Reading a minibinder's interface with a cupredoxin domain

The starting design is a 69-residue minibinder aimed at a cupredoxin domain-containing protein from Rhodospirillales.

Target: MNGMTKHLTLAVMALILAASSAFADEIGVYNLTMSKEKFLPERIEIPAETKVSIMIDNQGDATEKLNFLVNHERVLPGGKATRLFIGPLEPGEYKFVGIYHPERSFIIIAK

Starting design: MKKERENYFYDLPEEVMKLDEKEILEILEQAREKARRKGDGKPRTFTAKVGDNEYEVPIRIEKREEEDD

A model of the two together, with the target as the first chain:
Amino acid sequence: MNGMTKHLTLAVMALILAASSAFADEIGVYNLTMSKEKFLPERIEIPAETKVSIMIDNQGDATEKLNFLVNHERVLPGGKATRLFIGPLEPGEYKFVGIYHPERSFIIIAK
Amino acid sequence: MKKERENYFYDLPEEVMKLDEKEILEILEQAREKARRKGDGKPRTFTAKVGDNEYEVPIRIEKREEEDD
């Protein structure tokens, strides 16, 4: 049984690596929390020209809205996590500001 | 022109955000491809299919016009 078991183990490891490579095409997830005072972290680096997901956990009870880009708001319900899907983005900094609490903001750095 | 110079933003309904990551990715790609073909920068809603289900996906394209520095 030893010879067959050894080869099977190697094949399984190779198969796992191949499967991991397939999952490398999934959207990266970047996490934020929002408290009453601020977003944490306030700056997130993401790869430019790549689709990403930003998960924002609104830890308070009050709803917030993000001032996304011109005429585009995203609602952050209180007590819930909200996913933002963005990208590809050109290299640069993109600031997102709370509408109800403009002192809360975060910056996405695409580079 | 291989690089995408447009910024893509997706306003996914909560029913879509509950799907598996692979399903979400498929929806995003369908919506982005359709939005790119329109190419007018206006907010649009496109239908995307995963399995037997169809989802409407609002998508916006924003151009970066601050290259003049």
């Amino acid at each position: 049984m030893n010879g067959m078991t050894k080869h099977l183990t190697l094949a399984v490891m190779a198969l796992i690596l191949a499967a991991s490579s397939a999952f490398a095409d999934e959207i990266g997830v970047y996490n934020l929390t929002m408290s009453k005072e601020k977003f944490l972290p306030e700056r997130i680096e993401i790869p430019a020209e790549t689709k990403v997901s930003i998960m924002i956990d609104n830890q308070g009870d009050a709803t917030e809205k993000l001032n996304f880009l011109v005429n585009h708001e995203r609602v952050l319900p209180g007590g819930k996590a909200t996913r933002l899907f963005i990208g590809p983005l050109e290299p640069g900094e993109y600031k997102f500001v709370g509408i109800y609490h403009p002192e809360r903001s975060f910056i996405i750095i695409a580079k | 022109m291989k690089k995408e110079r447009e910024n893509y933003f997706y306003d996914l309904p909560e029913e879509v955000m509950k799907l598996d990551e692979k399903e979400i990715l498929e929806i995003l790609e369908q919506a982005r491809e359709k939005a790119r073909r329109k190419g007018d920068g206006k907010p649009r809603t496109f239908t995307a299919k995963v399995g037997d289900n169809e989802y409407e996906v609002p998508i916006r394209i924003e151009k970066r016009e601050e290259e003049d520095d």

The binder's first strand pairs with the target's backbone at Phe85 and Gly87. Its second helix lies across target Ile27, Lys51 and Phe85, while its third strand reaches target Leu69, His72 and Tyr94. All structures and outcomes here are model predictions, untested by experiment.

1. Q: What does Leu28Met do in the binder's second helix?
A: Predicted affinity increases. Leucine touches target Phe85; methionine keeps that contact and also reaches target Lys51, probably because it is longer and more flexible. This becomes the running best.

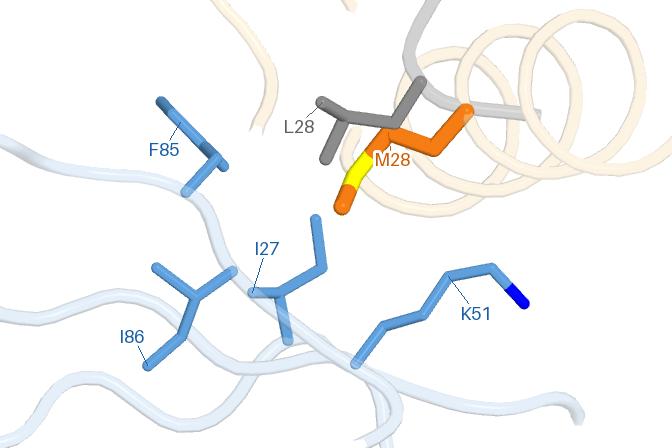
Leu28Met near target Lys51 and Phe85, with the old side chain gray, the new one orange and target residues blue. Here and below, any dashes link polar atoms that lie close in one sampled model; the description keeps to bonds found in a majority of the models.

2. Q: How do Tyr10Asn and Asp11Ser, where the first strand ends, fare together?
A: The variant ranks far worse and cannot be placed reliably. Binder Tyr10 lies against target Phe85, Ile86 and Gly87, and binder Asp11 forms a salt bridge with target Arg74. Losing the ring, the charge or both could be responsible.

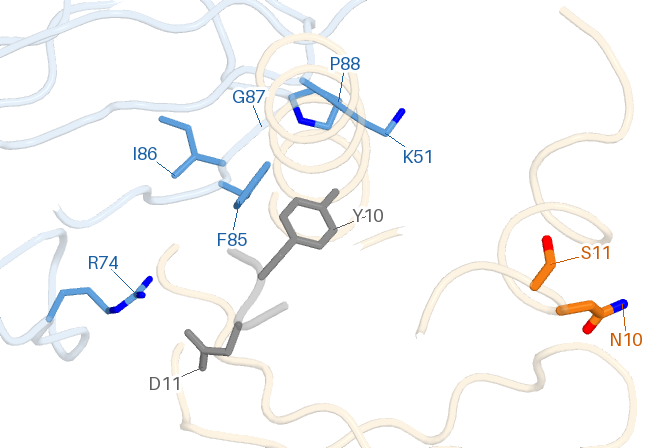
Tyr10Asn and Asp11Ser overlaid on the earlier pose, near target Arg74, Phe85 and Ile86.

3. Q: What about Glu21Trp in the second helix with Glu62Lys in the third strand?
A: The pair is predicted to be very damaging, leaving the binding mode uncertain. Binder Glu21 bridges to target Arg83 and hydrogen-bonds to the backbone of target Ile27, while binder Glu62 only grazes the target. Tryptophan may fit that polar spot badly, but neither swap is isolated.

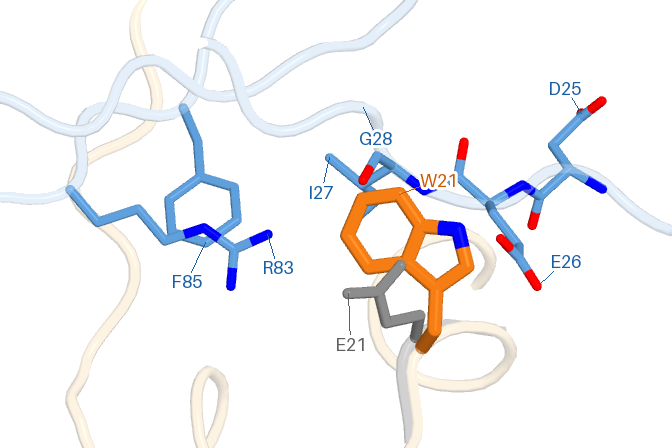
Glu21Trp overlaid on the earlier pose, near target Glu26, Ile27 and Arg83.

4. Q: What follows from Asp11Asn in a loop plus Leu25Trp in the second helix?
A: This variant comes out far behind in the prediction, without a dependable placement. Asparagine lacks the charge that pairs with target Arg74, and tryptophan may crowd leucine's site among target Asp25, Glu26, Ile27 and Lys51. Either could account for it.

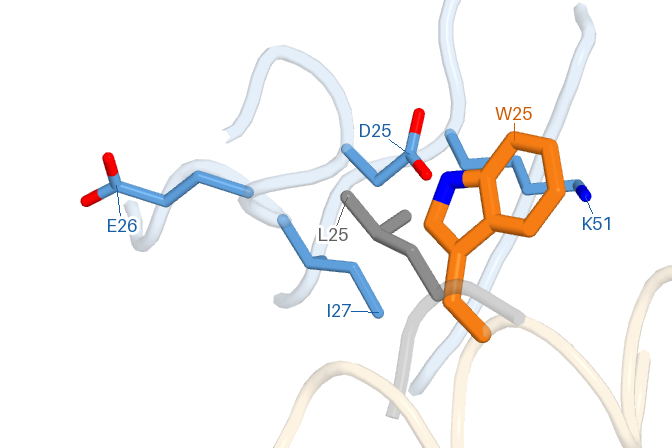
Leu25Trp beside target Asp25, Glu26, Ile27 and Lys51.

5. Q: And Leu25Lys alone?
A: It ranks worse, and its pose is unreliable. Despite the nearby target acids, lysine seems a poor substitute, perhaps because it brings a charge against target Ile27 and close to target Lys51.

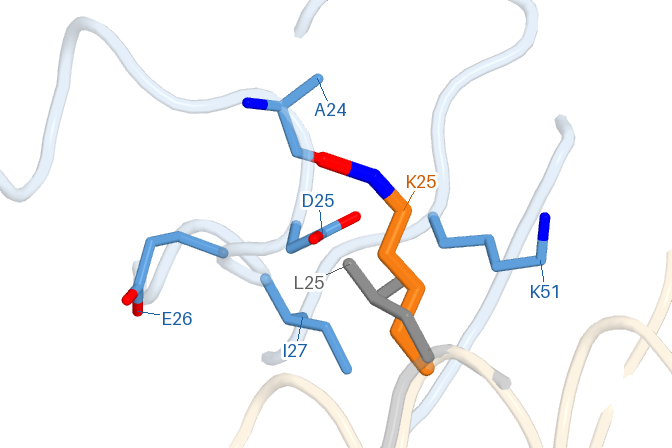
Leu25Lys beside target Asp25, Glu26, Ile27 and Lys51.

6. Q: How does the second helix take Glu21Leu with Glu29Met?
A: Predicted affinity decreases sharply, and no trustworthy arrangement emerges. The binder gives up the acids that pair with target Arg83 and Lys51, along with a side chain able to hydrogen-bond to target Ile27. Their separate costs are unknown.

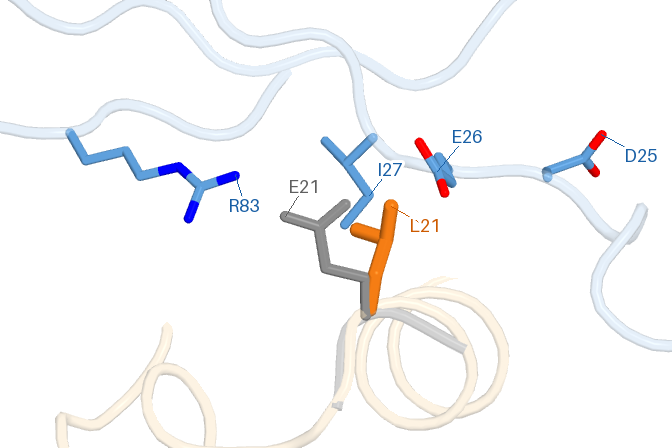
Glu21Leu overlaid on the earlier pose, near target Glu26, Ile27 and Arg83.

7. Q: What happens with Glu21Asp?
A: The swap is predicted to be advantageous and joins the running best. Aspartate keeps the hydrogen bond to the target's Ile27 backbone and nestles against target Glu26 and Ile27. The salt bridge to target Arg83 goes, but so does a close approach to the like charge of target Glu26. Shortening the acid may relieve that repulsion.

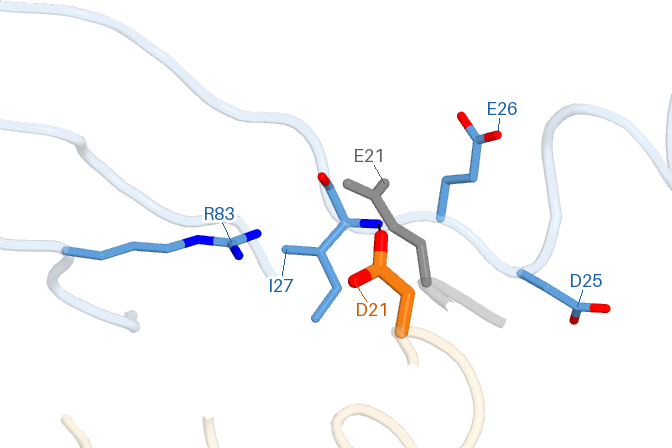
Glu21Asp beside target Glu26, Ile27 and Arg83.

8. Q: What comes of Met28Leu together with Arg60Met in the third strand?
A: The variant ranks worse. Binder Leu28 touches target Lys51 and Phe85 as methionine does, and binder Met60 rests on target Leu69 and Val70, which arginine only skims. These contacts do not explain the decline, though the first variant makes the return to leucine a suspect.

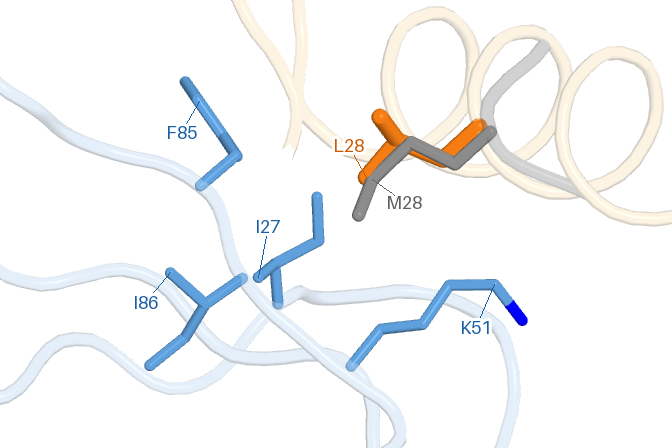
Met28Leu beside target Ile27, Lys51, Phe85 and Ile86.

9. Q: What is the effect of Arg5Val, in the binder's opening loop?
A: It is predicted to be tolerated, ranking about level, and is not kept. Both side chains lean on target Glu90, so a positive charge seems unnecessary here.

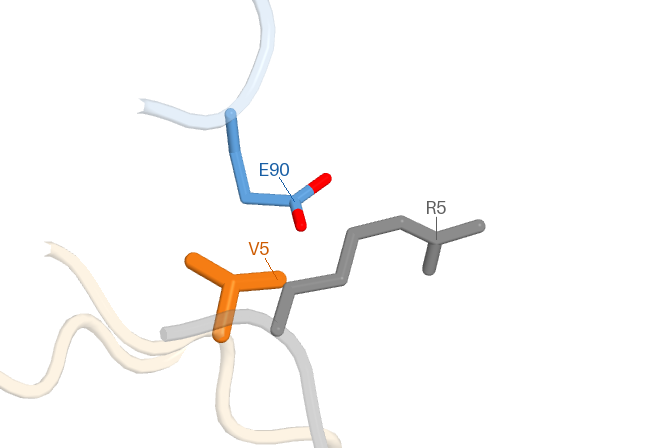
Arg5Val beside target Glu90.

10. Q: How does Phe9Ile fare in the first strand?
A: It is predicted to destabilize the complex. Phenylalanine sits among target Phe68, Ile86 and Leu89. Isoleucine keeps the first but trades the others for target Leu69 and His72, and binder Tyr8 loses its backbone hydrogen bond to target Pro88. The ring probably fills this hydrophobic patch better and steadies the strand.

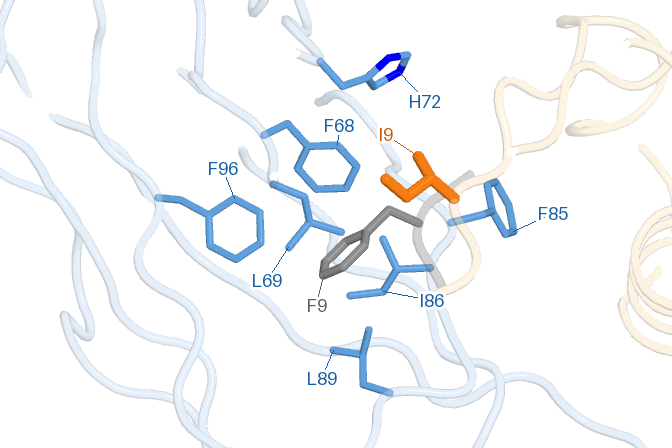
Phe9Ile among target Phe68, Leu69, His72, Ile86 and Leu89.

11. Q: What do Leu25Tyr and Glu29Ala do in combination?
A: They rank far worse, with no convincing docked position. A bulky ring replaces the leucine against target Asp25, Ile27 and Lys51, while alanine cannot form the salt bridge to target Lys51. Both may contribute.

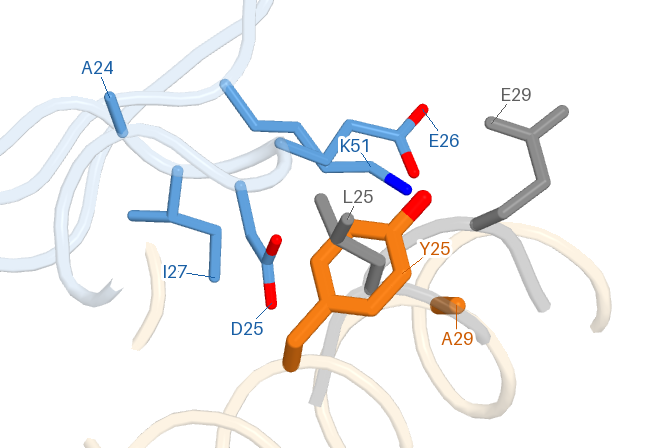
Leu25Tyr and Glu29Ala near target Asp25, Ile27 and Lys51.

12. Q: Where does Leu25Phe land?
A: It comes out behind in the prediction. Phenylalanine still meets target Ile27 and Lys51 but not target Asp25, and binder Asp21 no longer rests against target Ile27. Shape appears to matter here as well as hydrophobicity.

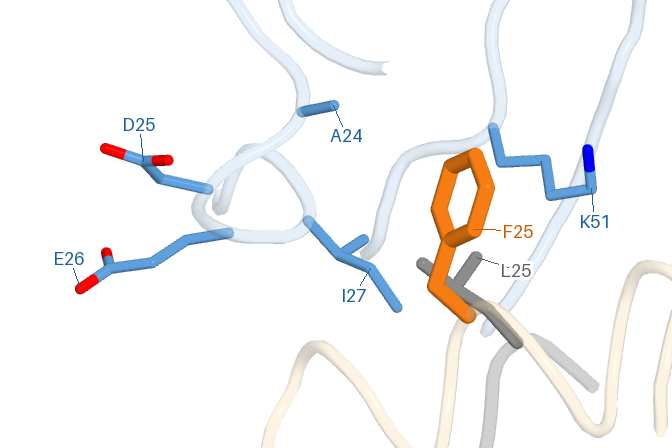
Leu25Phe beside target Asp25, Ile27 and Lys51.

13. Q: What about Met17Gln in the first helix, paired with Arg60Met?
A: The pair is predicted to stabilize the complex, and both swaps are carried forward. Binder Gln17 preserves methionine's contact with target Phe85. Binder Met60 settles against target Phe68, Leu69 and His72, where arginine makes only glancing contact. An uncharged chain plausibly suits this largely hydrophobic surface, but Arg60Met also appears in the eighth variant, which ranks worse, so neither swap can claim the gain alone.

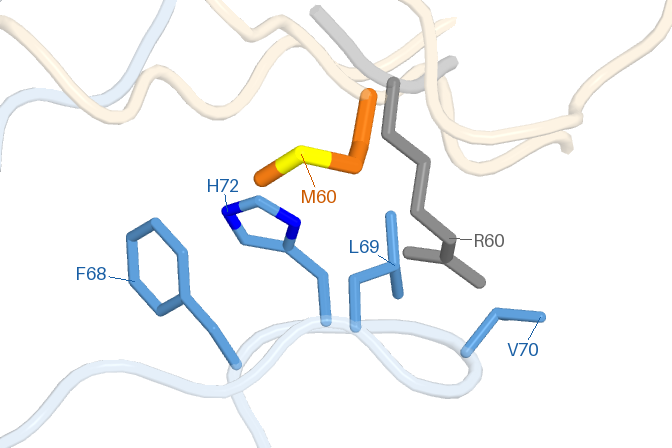
Arg60Met beside target Phe68, Leu69, Val70 and His72.

14. Q: How does Glu62Met, further along the third strand, turn out?
A: Predicted affinity decreases. Methionine makes firmer contact with target Leu69 than glutamate does, but binder Arg64 loses a hydrogen bond to the backbone of target Glu93. That loss may outweigh the added packing.

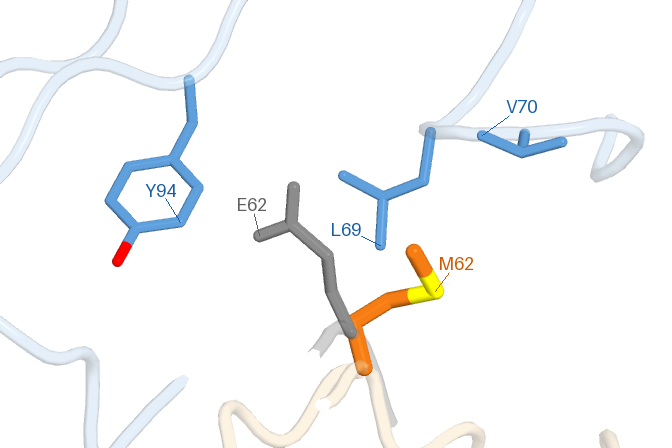
Glu62Met near target Leu69, Val70 and Tyr94.

15. Q: What results from Met1Ser and Glu65Ser, in the binder's terminal loops?
A: The variant ranks better and becomes the running best. Neither position touches the target consistently, before or after. Binder Glu29 gains packing against target Lys51, but the contacts offer no clear explanation.

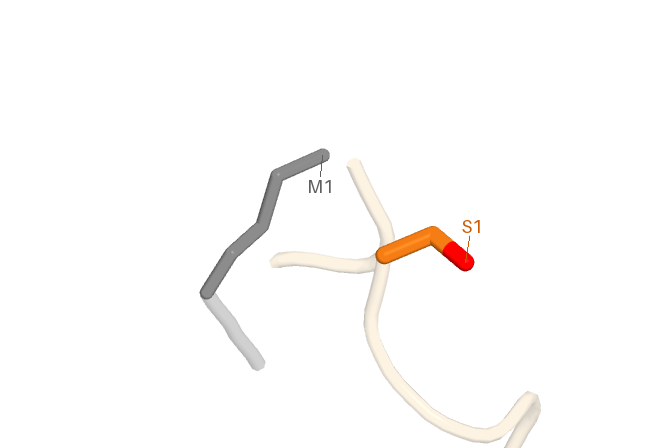
Met1Ser, with the old binder overlaid on the new pose and no target residue close enough to draw.

16. Q: What does Leu25Asp do?
A: It is predicted to be severely damaging, and the binder's placement becomes doubtful. The short acid probably loses leucine's packing against target Ile27 and repels the target's own Asp25, despite having target Lys51 nearby.

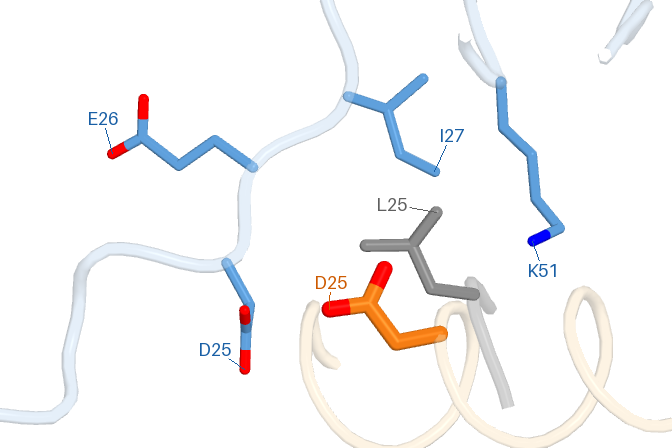
Leu25Asp overlaid on the earlier pose, near target Asp25, Glu26, Ile27 and Lys51.

17. Q: And Leu25Asp combined with Ile61Arg in the third strand?
A: This too ranks far worse, with an unresolved pose. Binder Ile61 has no lasting target contact. Leu25Asp alone produces a similar drop, so the arginine shows no sign of compensating.

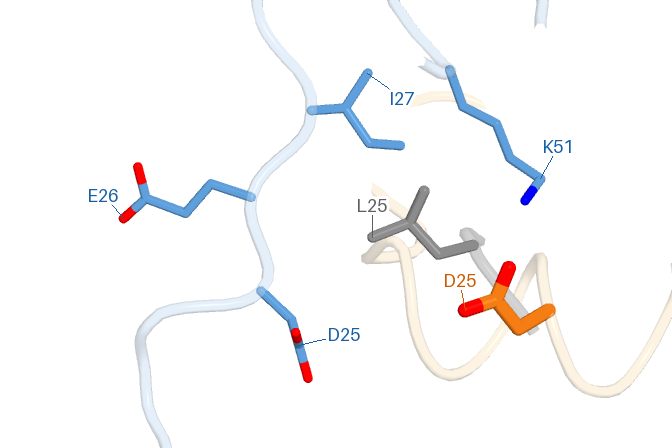
Leu25Asp overlaid on the earlier pose, beside target Asp25, Ile27 and Lys51.

The best design overall is the fifteenth variant, carrying Met1Ser, Met17Gln, Glu21Asp, Leu28Met, Arg60Met and Glu65Ser. It ranks far better than the start, and its interface is predicted with confidence.

Final design: SKKERENYFYDLPEEVQKLDDKEILEIMEQAREKARRKGDGKPRTFTAKVGDNEYEVPIMIEKRSEEDD

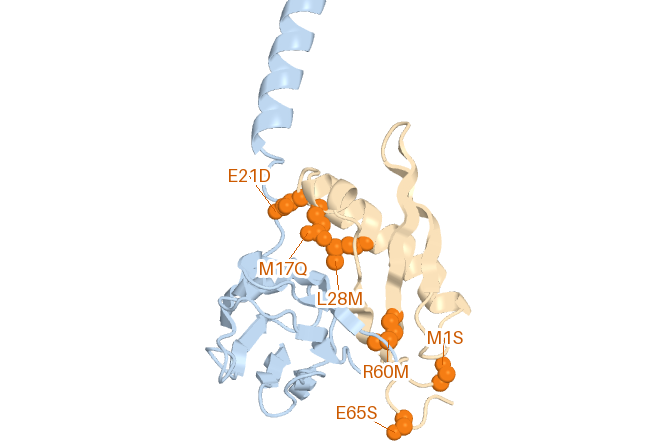
The final complex, with the target pale blue, the binder pale orange and side chains that differ from the start as orange spheres.

What does this target want? The predictions favor a binder strand paired along target Phe85 to Pro88, with an aromatic ring at binder position 9 against target Phe68, Ile86 and Leu89. On the second helix they favor a short acid at 21 for the target's Ile27 backbone, leucine at 25, and methionine at 28 spanning target Lys51 and Phe85.

Binder Tyr10 against target Phe85, Asp11 facing target Arg74 and Glu29 facing target Lys51 look worth keeping, and Met60 appears to suit target Phe68 and Leu69, though all were changed only in pairs. The predictions disfavor charged or aromatic side chains at binder position 25, isoleucine at 9 and methionine at 62.